Target, ACP S-malonyltransferase from Planctomycetia: MIRIMCDQDVLGLGRAVLARCRRPDWKPVWDELAIEVFTFADLRLDVGATDAEIWTACQTNQVVLLTGNRNAEGPDSLEMTIRKRNAPDSLPILTFADLRRLKHDRAYQELVAEGLLEKLIDLDALRGTGRIYLP

Starting binder, an 80-residue minibinder: QLPRPFLRDALRVARRILAAGAAPDADPDEIREYEVAIDPDSPEQIAFAEDLLRGLTGYETSMEPLPGAPRFRVYAKRRQ

Structure prediction before any mutation:
Amino acid sequence: MIRIMCDQDVLGLGRAVLARCRRPDWKPVWDELAIEVFTFADLRLDVGATDAEIWTACQTNQVVLLTGNRNAEGPDSLEMTIRKRNAPDSLPILTFADLRRLKHDRAYQELVAEGLLEKLIDLDALRGTGRIYLP
Amino acid sequence: QLPRPFLRDALRVARRILAAGAAPDADPDEIREYEVAIDPDSPEQIAFAEDLLRGLTGYETSMEPLPGAPRFRVYAKRRQ
């Protein structure tokens, strides 16, 4: 079973990517991975949760985070949290490389969905890498 | 649960089929051949691969075992 959650900055786009992963083309892969989609409420996270709180809750609950957040400014930023706390068994943060293209290019959005499924197949081998860009 | 290397290989073959058929100069009558690692003694792997290929609704697909190897040949043609 794989648990996955969209960060607040990508609720719409992340959900669109997940919907593409469930289309008939890829549904056999989606079903085989036993993916469960989580929300901030499922993890008891307030909408004002800090990046450090989000990262920690995801690790504690073993939920893969989908995000566009590359912020490295300040000690509590997501990037600095990863640098300080990432361990060999930590789940990677899956980051959309190009949110503008994801929004406006349907073929690109399809490549991102396919790439997401490929990363989830190999998720255990990707533990400890910290951050992985999609596609 | 199906083995992760099998899932990866199957996904990559399906992605190659879609990419080849989407090319601007793709011949719609061409039958392309692919190979995928499937254990012929695993009904679960065979059924999964069949379901995945069936999901490629813009394509006519079939597959057959290769003698003496845990591999299948996949044939794919764009649906007319």

The site is helical. Target residues W26, P28, V29, L33, L111, L117 and I121 offer nonpolar surface, while D25, E32, E114, E118 and D122 bring negative charge. All structures here are computed, so every effect on binding is a prediction, not a measurement.

Each mutant carries one or more swaps in the binder and is compared with the running best, initially the starting design.

## Mutant 1: L2D

Binder loop residue L2 packs against target E32 and hydrogen-bonds to it through the backbone. Does L2D make the predicted association less stable?

Result: Yes, much less stable. No reliable binding arrangement emerges. Aspartate probably brings unwelcome negative charge to E32 while removing leucine's packing.

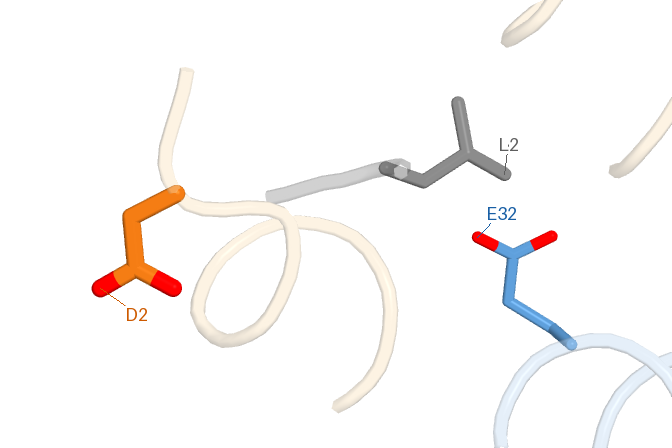
L2D, overlaid on the earlier pose beside target E32, with the old side chain gray, the new one orange and target residues blue. Throughout, dashed lines are the polar contacts of just the one model drawn; some don't hold up in repeat predictions, and the text doesn't count them.

## Mutant 2: L2N, R8V, F48W, L52N

Binder L2 meets target E32, and R8 forms a salt bridge with D122. In the binder's second helix, F48 rests on target P28, V29 and E32, while L52 grazes the site. With these swaps, would the modelled binder hold on more firmly?

Result: No, far less firmly. Its placement becomes uncertain. Valine cannot form the salt bridge, but no single swap can be blamed.

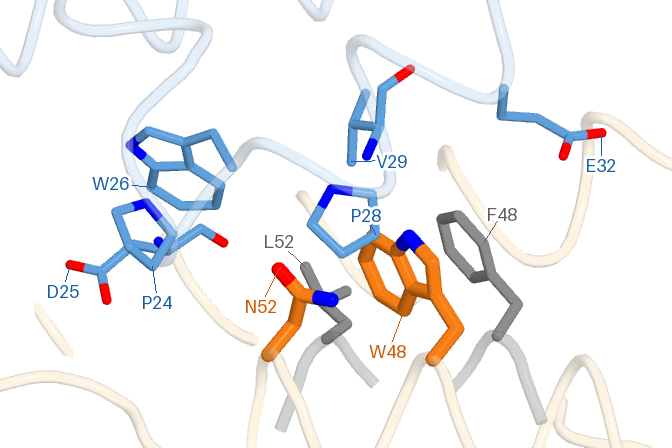
F48W and L52N near target W26, P28, V29 and E32.

## Mutant 3: L11F

L11, in the binder's first helix, sits against target W26, L117, E118 and I121. Does the L11F mutant grip more tightly in the model?

Result: Seemingly yes, and it becomes the running best. F11 keeps those contacts and reaches target V29 and E114, while binder L7 gains V29 and L33. The larger aromatic ring probably fills this nonpolar patch better.

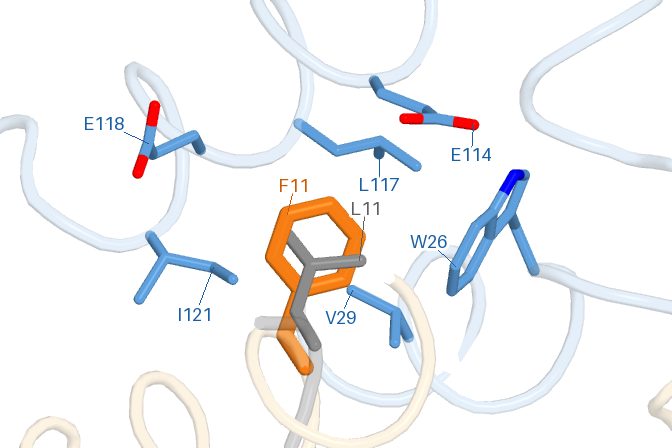
L11F among target W26, V29, E114, L117, E118 and I121.

## Mutant 4: A14E

Binder A14, in the first helix, lies against target W26. Does A14E help, hurt or leave predicted binding unchanged?

Result: It hurts badly. E14 lands beside target D25, and binder R15 and L18 lose their packing on W26. Like-charge repulsion and added bulk may both contribute.

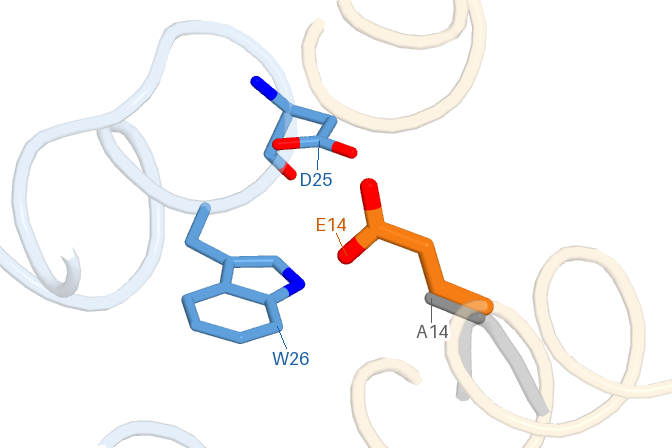
A14E beside target D25 and W26.

## Mutant 5: Q1S, F11H, Y59L, E60V

Binder F11 covers the patch around target W26 and I121. Q1 only brushes the target, and strand residues Y59 and E60 make no lasting contact. Keep or toss these swaps, going by predicted binding?

Result: Toss; it worsens. H11 hydrogen-bonds to the backbone of target E114 but loses V29, and binder R12 loses its salt bridge to E118. A more polar ring may suit the patch less well, though the other swaps could matter.

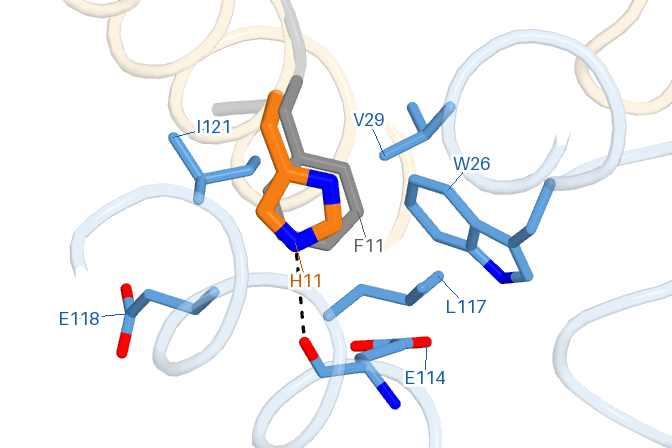
F11H among target W26, V29, E114, L117, E118 and I121.

## Mutant 6: Q1Y, F11I, L52I, G55Y

Binder F11 and L52 both touch target W26, while Q1 and G55 skim the site's edges. Do these swaps destabilize the modelled complex?

Result: Yes, greatly. I11 retains only target W26 and V29, I52 shifts to P28, and Y55 meets D25. Lost reach toward L117 and I121 is a plausible cause, though not an isolated one.

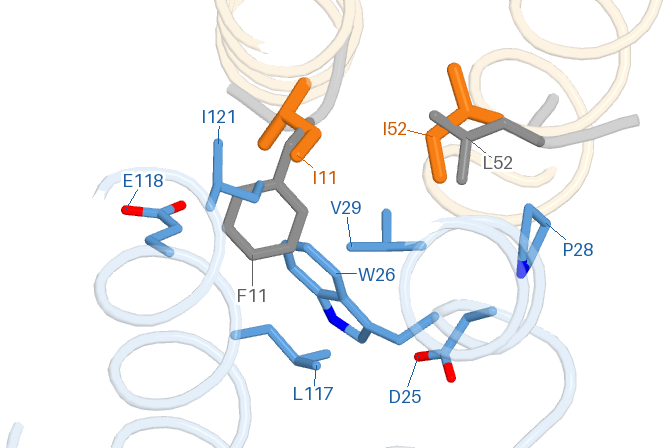
F11I and L52I near target W26, P28, V29, L117 and I121.

## Mutant 7: L2N

Binder L2 lies along target E32. Would L2N alone give a firmer predicted hold?

Result: No, a far weaker one. N2 leaves E32 and bonds through its backbone to target D124. Binder R4 loses its hydrogen bond to I121, and R12 its salt bridge. Since neutral asparagine also fares poorly, leucine's packing probably matters here, beyond any effect of charge.

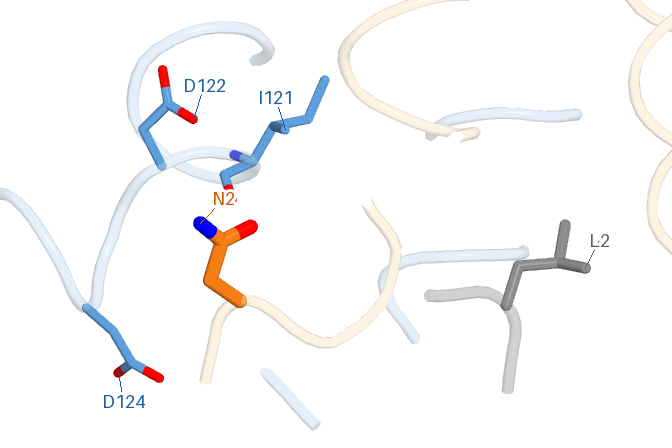
L2N near target I121, D122 and D124, with the old binder overlaid on the new pose.

## Mutant 8: D9N, D51E, R54S, Y59M

Binder D51, in the second helix, just reaches target P28. D9, R54 and Y59 have no persistent contacts. Is this mutant expected to grip more tightly?

Result: Seemingly yes, and all four swaps enter the running best. The longer E51 packs on target P28, and binder L52 gains V29. That may seat the second helix better, but the credit belongs to the set.

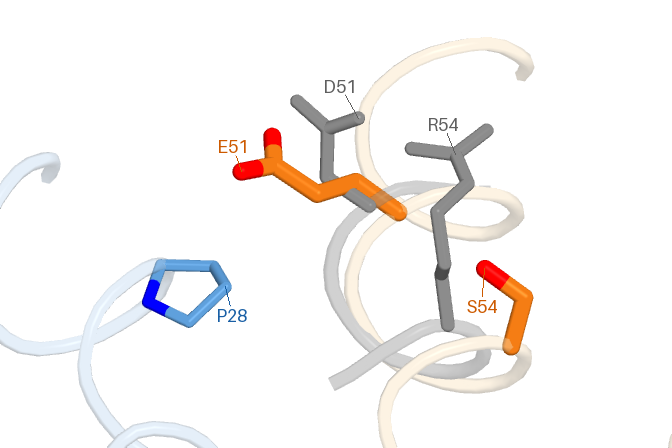
D51E and R54S near target P28.

## Mutant 9: E51K

Binder E51 now leans on target P28. How does E51K rate for predicted binding: helpful, harmful or neutral?

Result: Neutral, so E51 stays. K51 also packs on P28, suggesting that a long, flexible side chain counts for more than its charge.

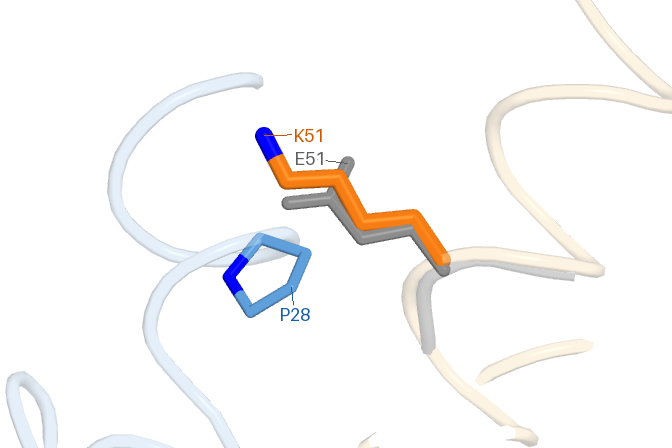
E51K beside target P28.

## Mutant 10: F11W, R12M, R15Y, F48H

Binder F11 and F48 cover nonpolar target surface. R12 forms a salt bridge with target E118, and R15 with E114 and E118. On predicted binding, keep or toss these swaps?

Result: Toss; it worsens sharply, leaving no dependable pose. Removing both arginines sacrifices charge pairing, and tryptophan may be too large, but these effects cannot be separated.

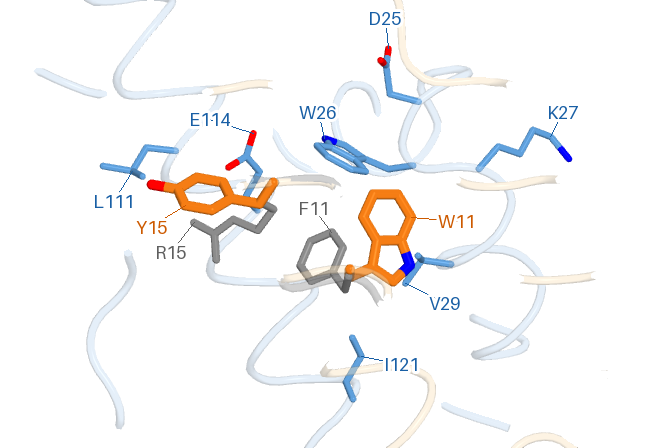
F11W and R15Y, overlaid on the earlier pose near target W26, V29, E114 and I121.

## Mutant 11: F48Y

Binder F48 rests on target P28 and V29. Does F48Y make the computed association less stable?

Result: No, stability is about the same, and F48 stays. Y48 hydrogen-bonds to the backbone of target P28 and V29 and packs on P28 and E32. Binder L7 and L52 lose V29, perhaps offsetting the gains.

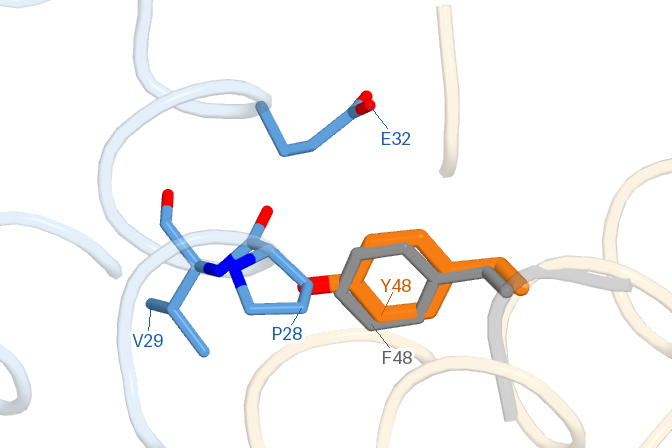
F48Y beside target P28, V29 and E32.

## Mutant 12: A14L

Binder A14 sets its methyl group against target W26. With A14L, would the predicted hold be firmer?

Result: No, less firm. L14 still touches W26, so the contacts offer little explanation. Together with A14E, this suggests limited room.

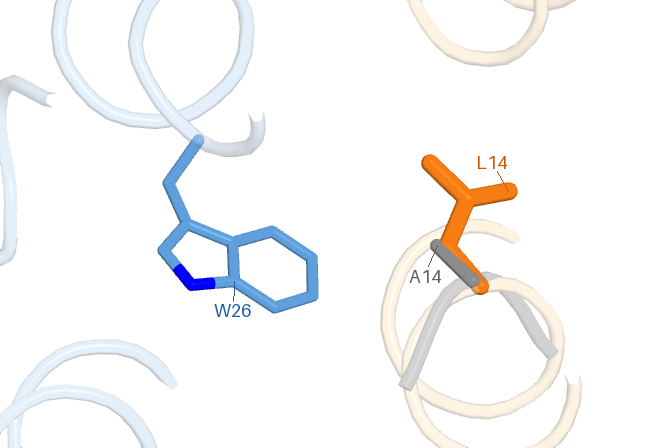
A14L against target W26.

## Mutant 13: F11E

Binder F11 contacts target W26, E114, L117, E118 and I121. Does the F11E mutant cling more tightly in the model?

Result: Seemingly not; its grip loosens drastically, with no trustworthy pose. Glutamate would bury a charge in a greasy patch flanked by acids.

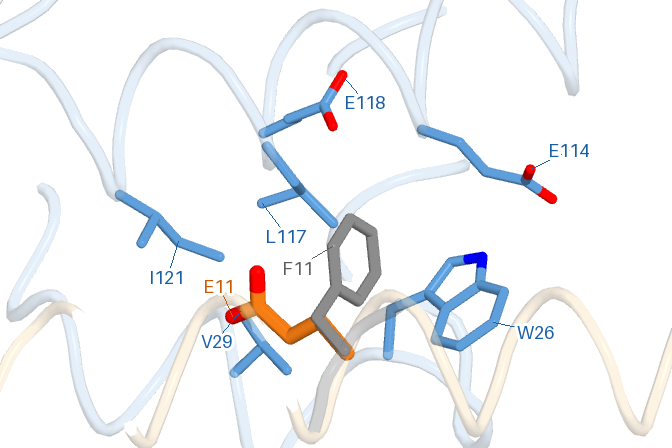
F11E, overlaid on the earlier pose among target W26, E114, L117, E118 and I121.

## Mutant 14: E51W

Binder E51 touches target P28. Is E51W predicted to help, hurt or be neutral?

Result: It hurts severely. W51 still meets P28, but binder L7 loses target V29 and L33, and R12 loses its salt bridge. The rigid bulk may push the binder out of position.

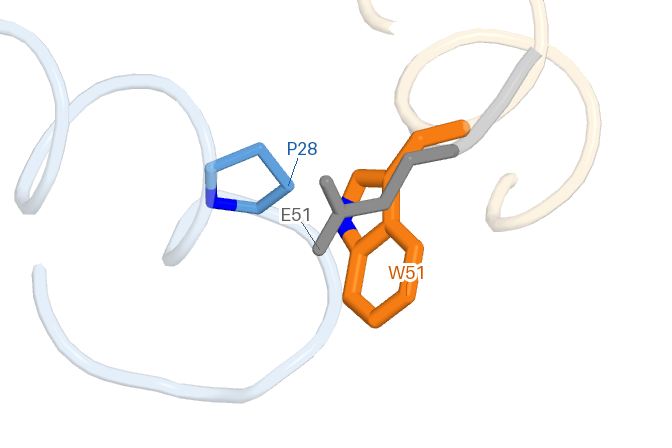
E51W beside target P28.

## Mutant 15: R4Q

Binder R4, early in the first helix, hydrogen-bonds to the backbone of target I121. Keep or toss R4Q, by computed binding?

Result: Either; binding is about the same, and R4 stays. Q4 preserves that bond, packs on I121 and hydrogen-bonds to target D122, while binder L7 loses V29. Positive charge seems dispensable here.

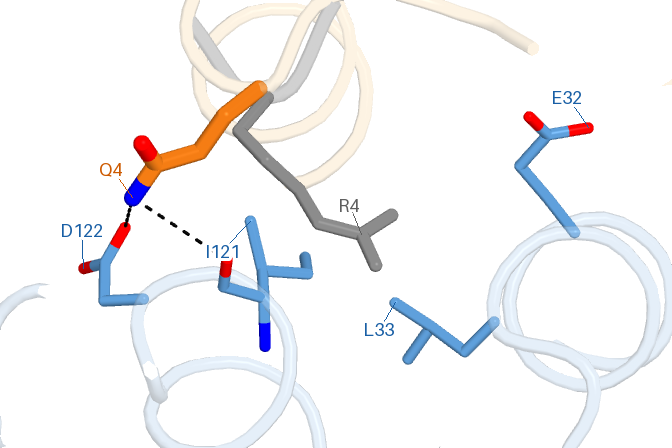
R4Q near target E32, L33, I121 and D122.

## Mutant 16: R4F, R8N, F11D, A14Q

Binder R4 bonds to target I121, R8 pairs with D122, and F11 and A14 touch W26. Do these swaps weaken the predicted association?

Result: Yes, greatly, and no convincing pose remains. F11D echoes F11E, although the other swaps may add damage.

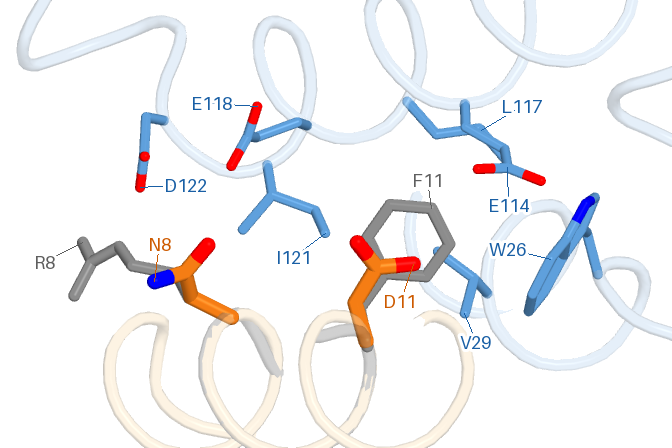
F11D and R8N, overlaid on the earlier pose near target W26, E118, I121 and D122.

## Mutant 17: R4A, F11E, A14P, R15K

Binder R4 bonds to target I121, while F11, A14 and R15 surround W26. Would these swaps make the modelled hold firmer?

Result: No, far less firm, with no clear placement. F11E has this effect by itself, so little can be learned about the rest, though proline generally disrupts helices.

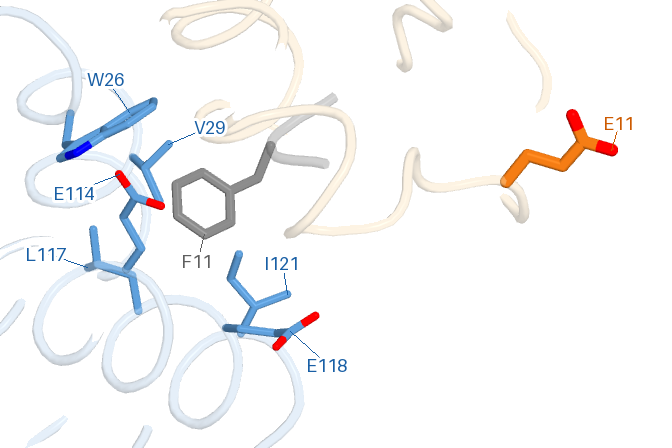
F11E, overlaid on the earlier pose near target W26, L117, E118 and I121.

## Mutant 18: I31T, I38V, E51R, E60V

Binder E51 packs on target P28, while binder I31, I38 and E60 make no sustained contact. Is this mutant predicted to hold more tightly?

Result: Seemingly not; its grip stays similar, and the running best stands. R51 keeps P28 and forms a salt bridge with target D31 but approaches target K27. Attraction and repulsion may cancel.

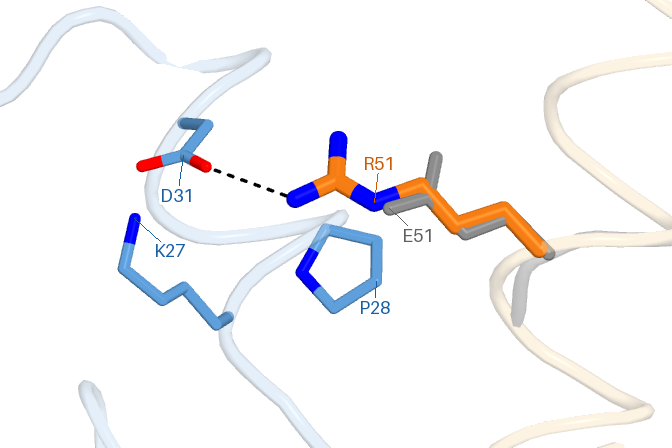
E51R near target K27, P28 and D31.

## What the target wants

The overall best is mutant 8, carrying D9N, L11F, D51E, R54S and Y59M. Its interface is confidently modelled, and its predicted binding is far better than the start's.

Final binder: QLPRPFLRNAFRVARRILAAGAAPDADPDEIREYEVAIDPDSPEQIAFAEELLSGLTGMETSMEPLPGAPRFRVYAKRRQ

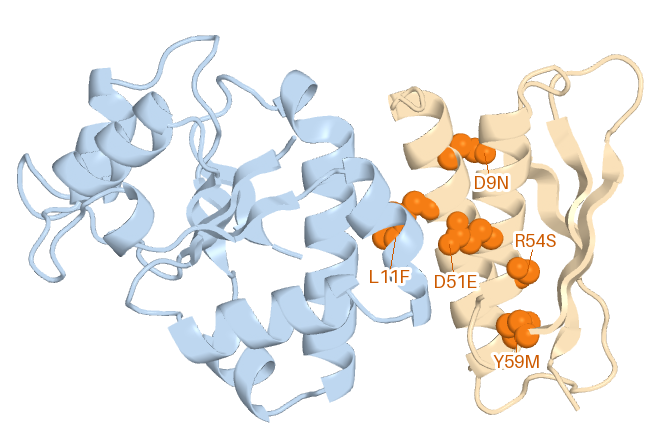
The final complex, target pale blue and binder pale orange, with side chains changed from the start as orange spheres.

The predictions favor a nonpolar core on the binder's first helix: phenylalanine at 11 against target W26, L117 and I121, supported by L7 and L18, with small alanine at 14. Binder R8, R12 and R15 pair with target D122, E118 and E114, though none is tested alone. Binder position 2 prefers leucine beside target E32, and position 4 accepts arginine or glutamine as a hydrogen-bond donor.

On the second helix, the predictions favor phenylalanine or tyrosine at 48 and a long, flexible side chain of either charge at 51, both against target P28. They argue against acids at binder positions 2, 11 and 14, asparagine at 2, extra bulk at 14 and tryptophan at 51.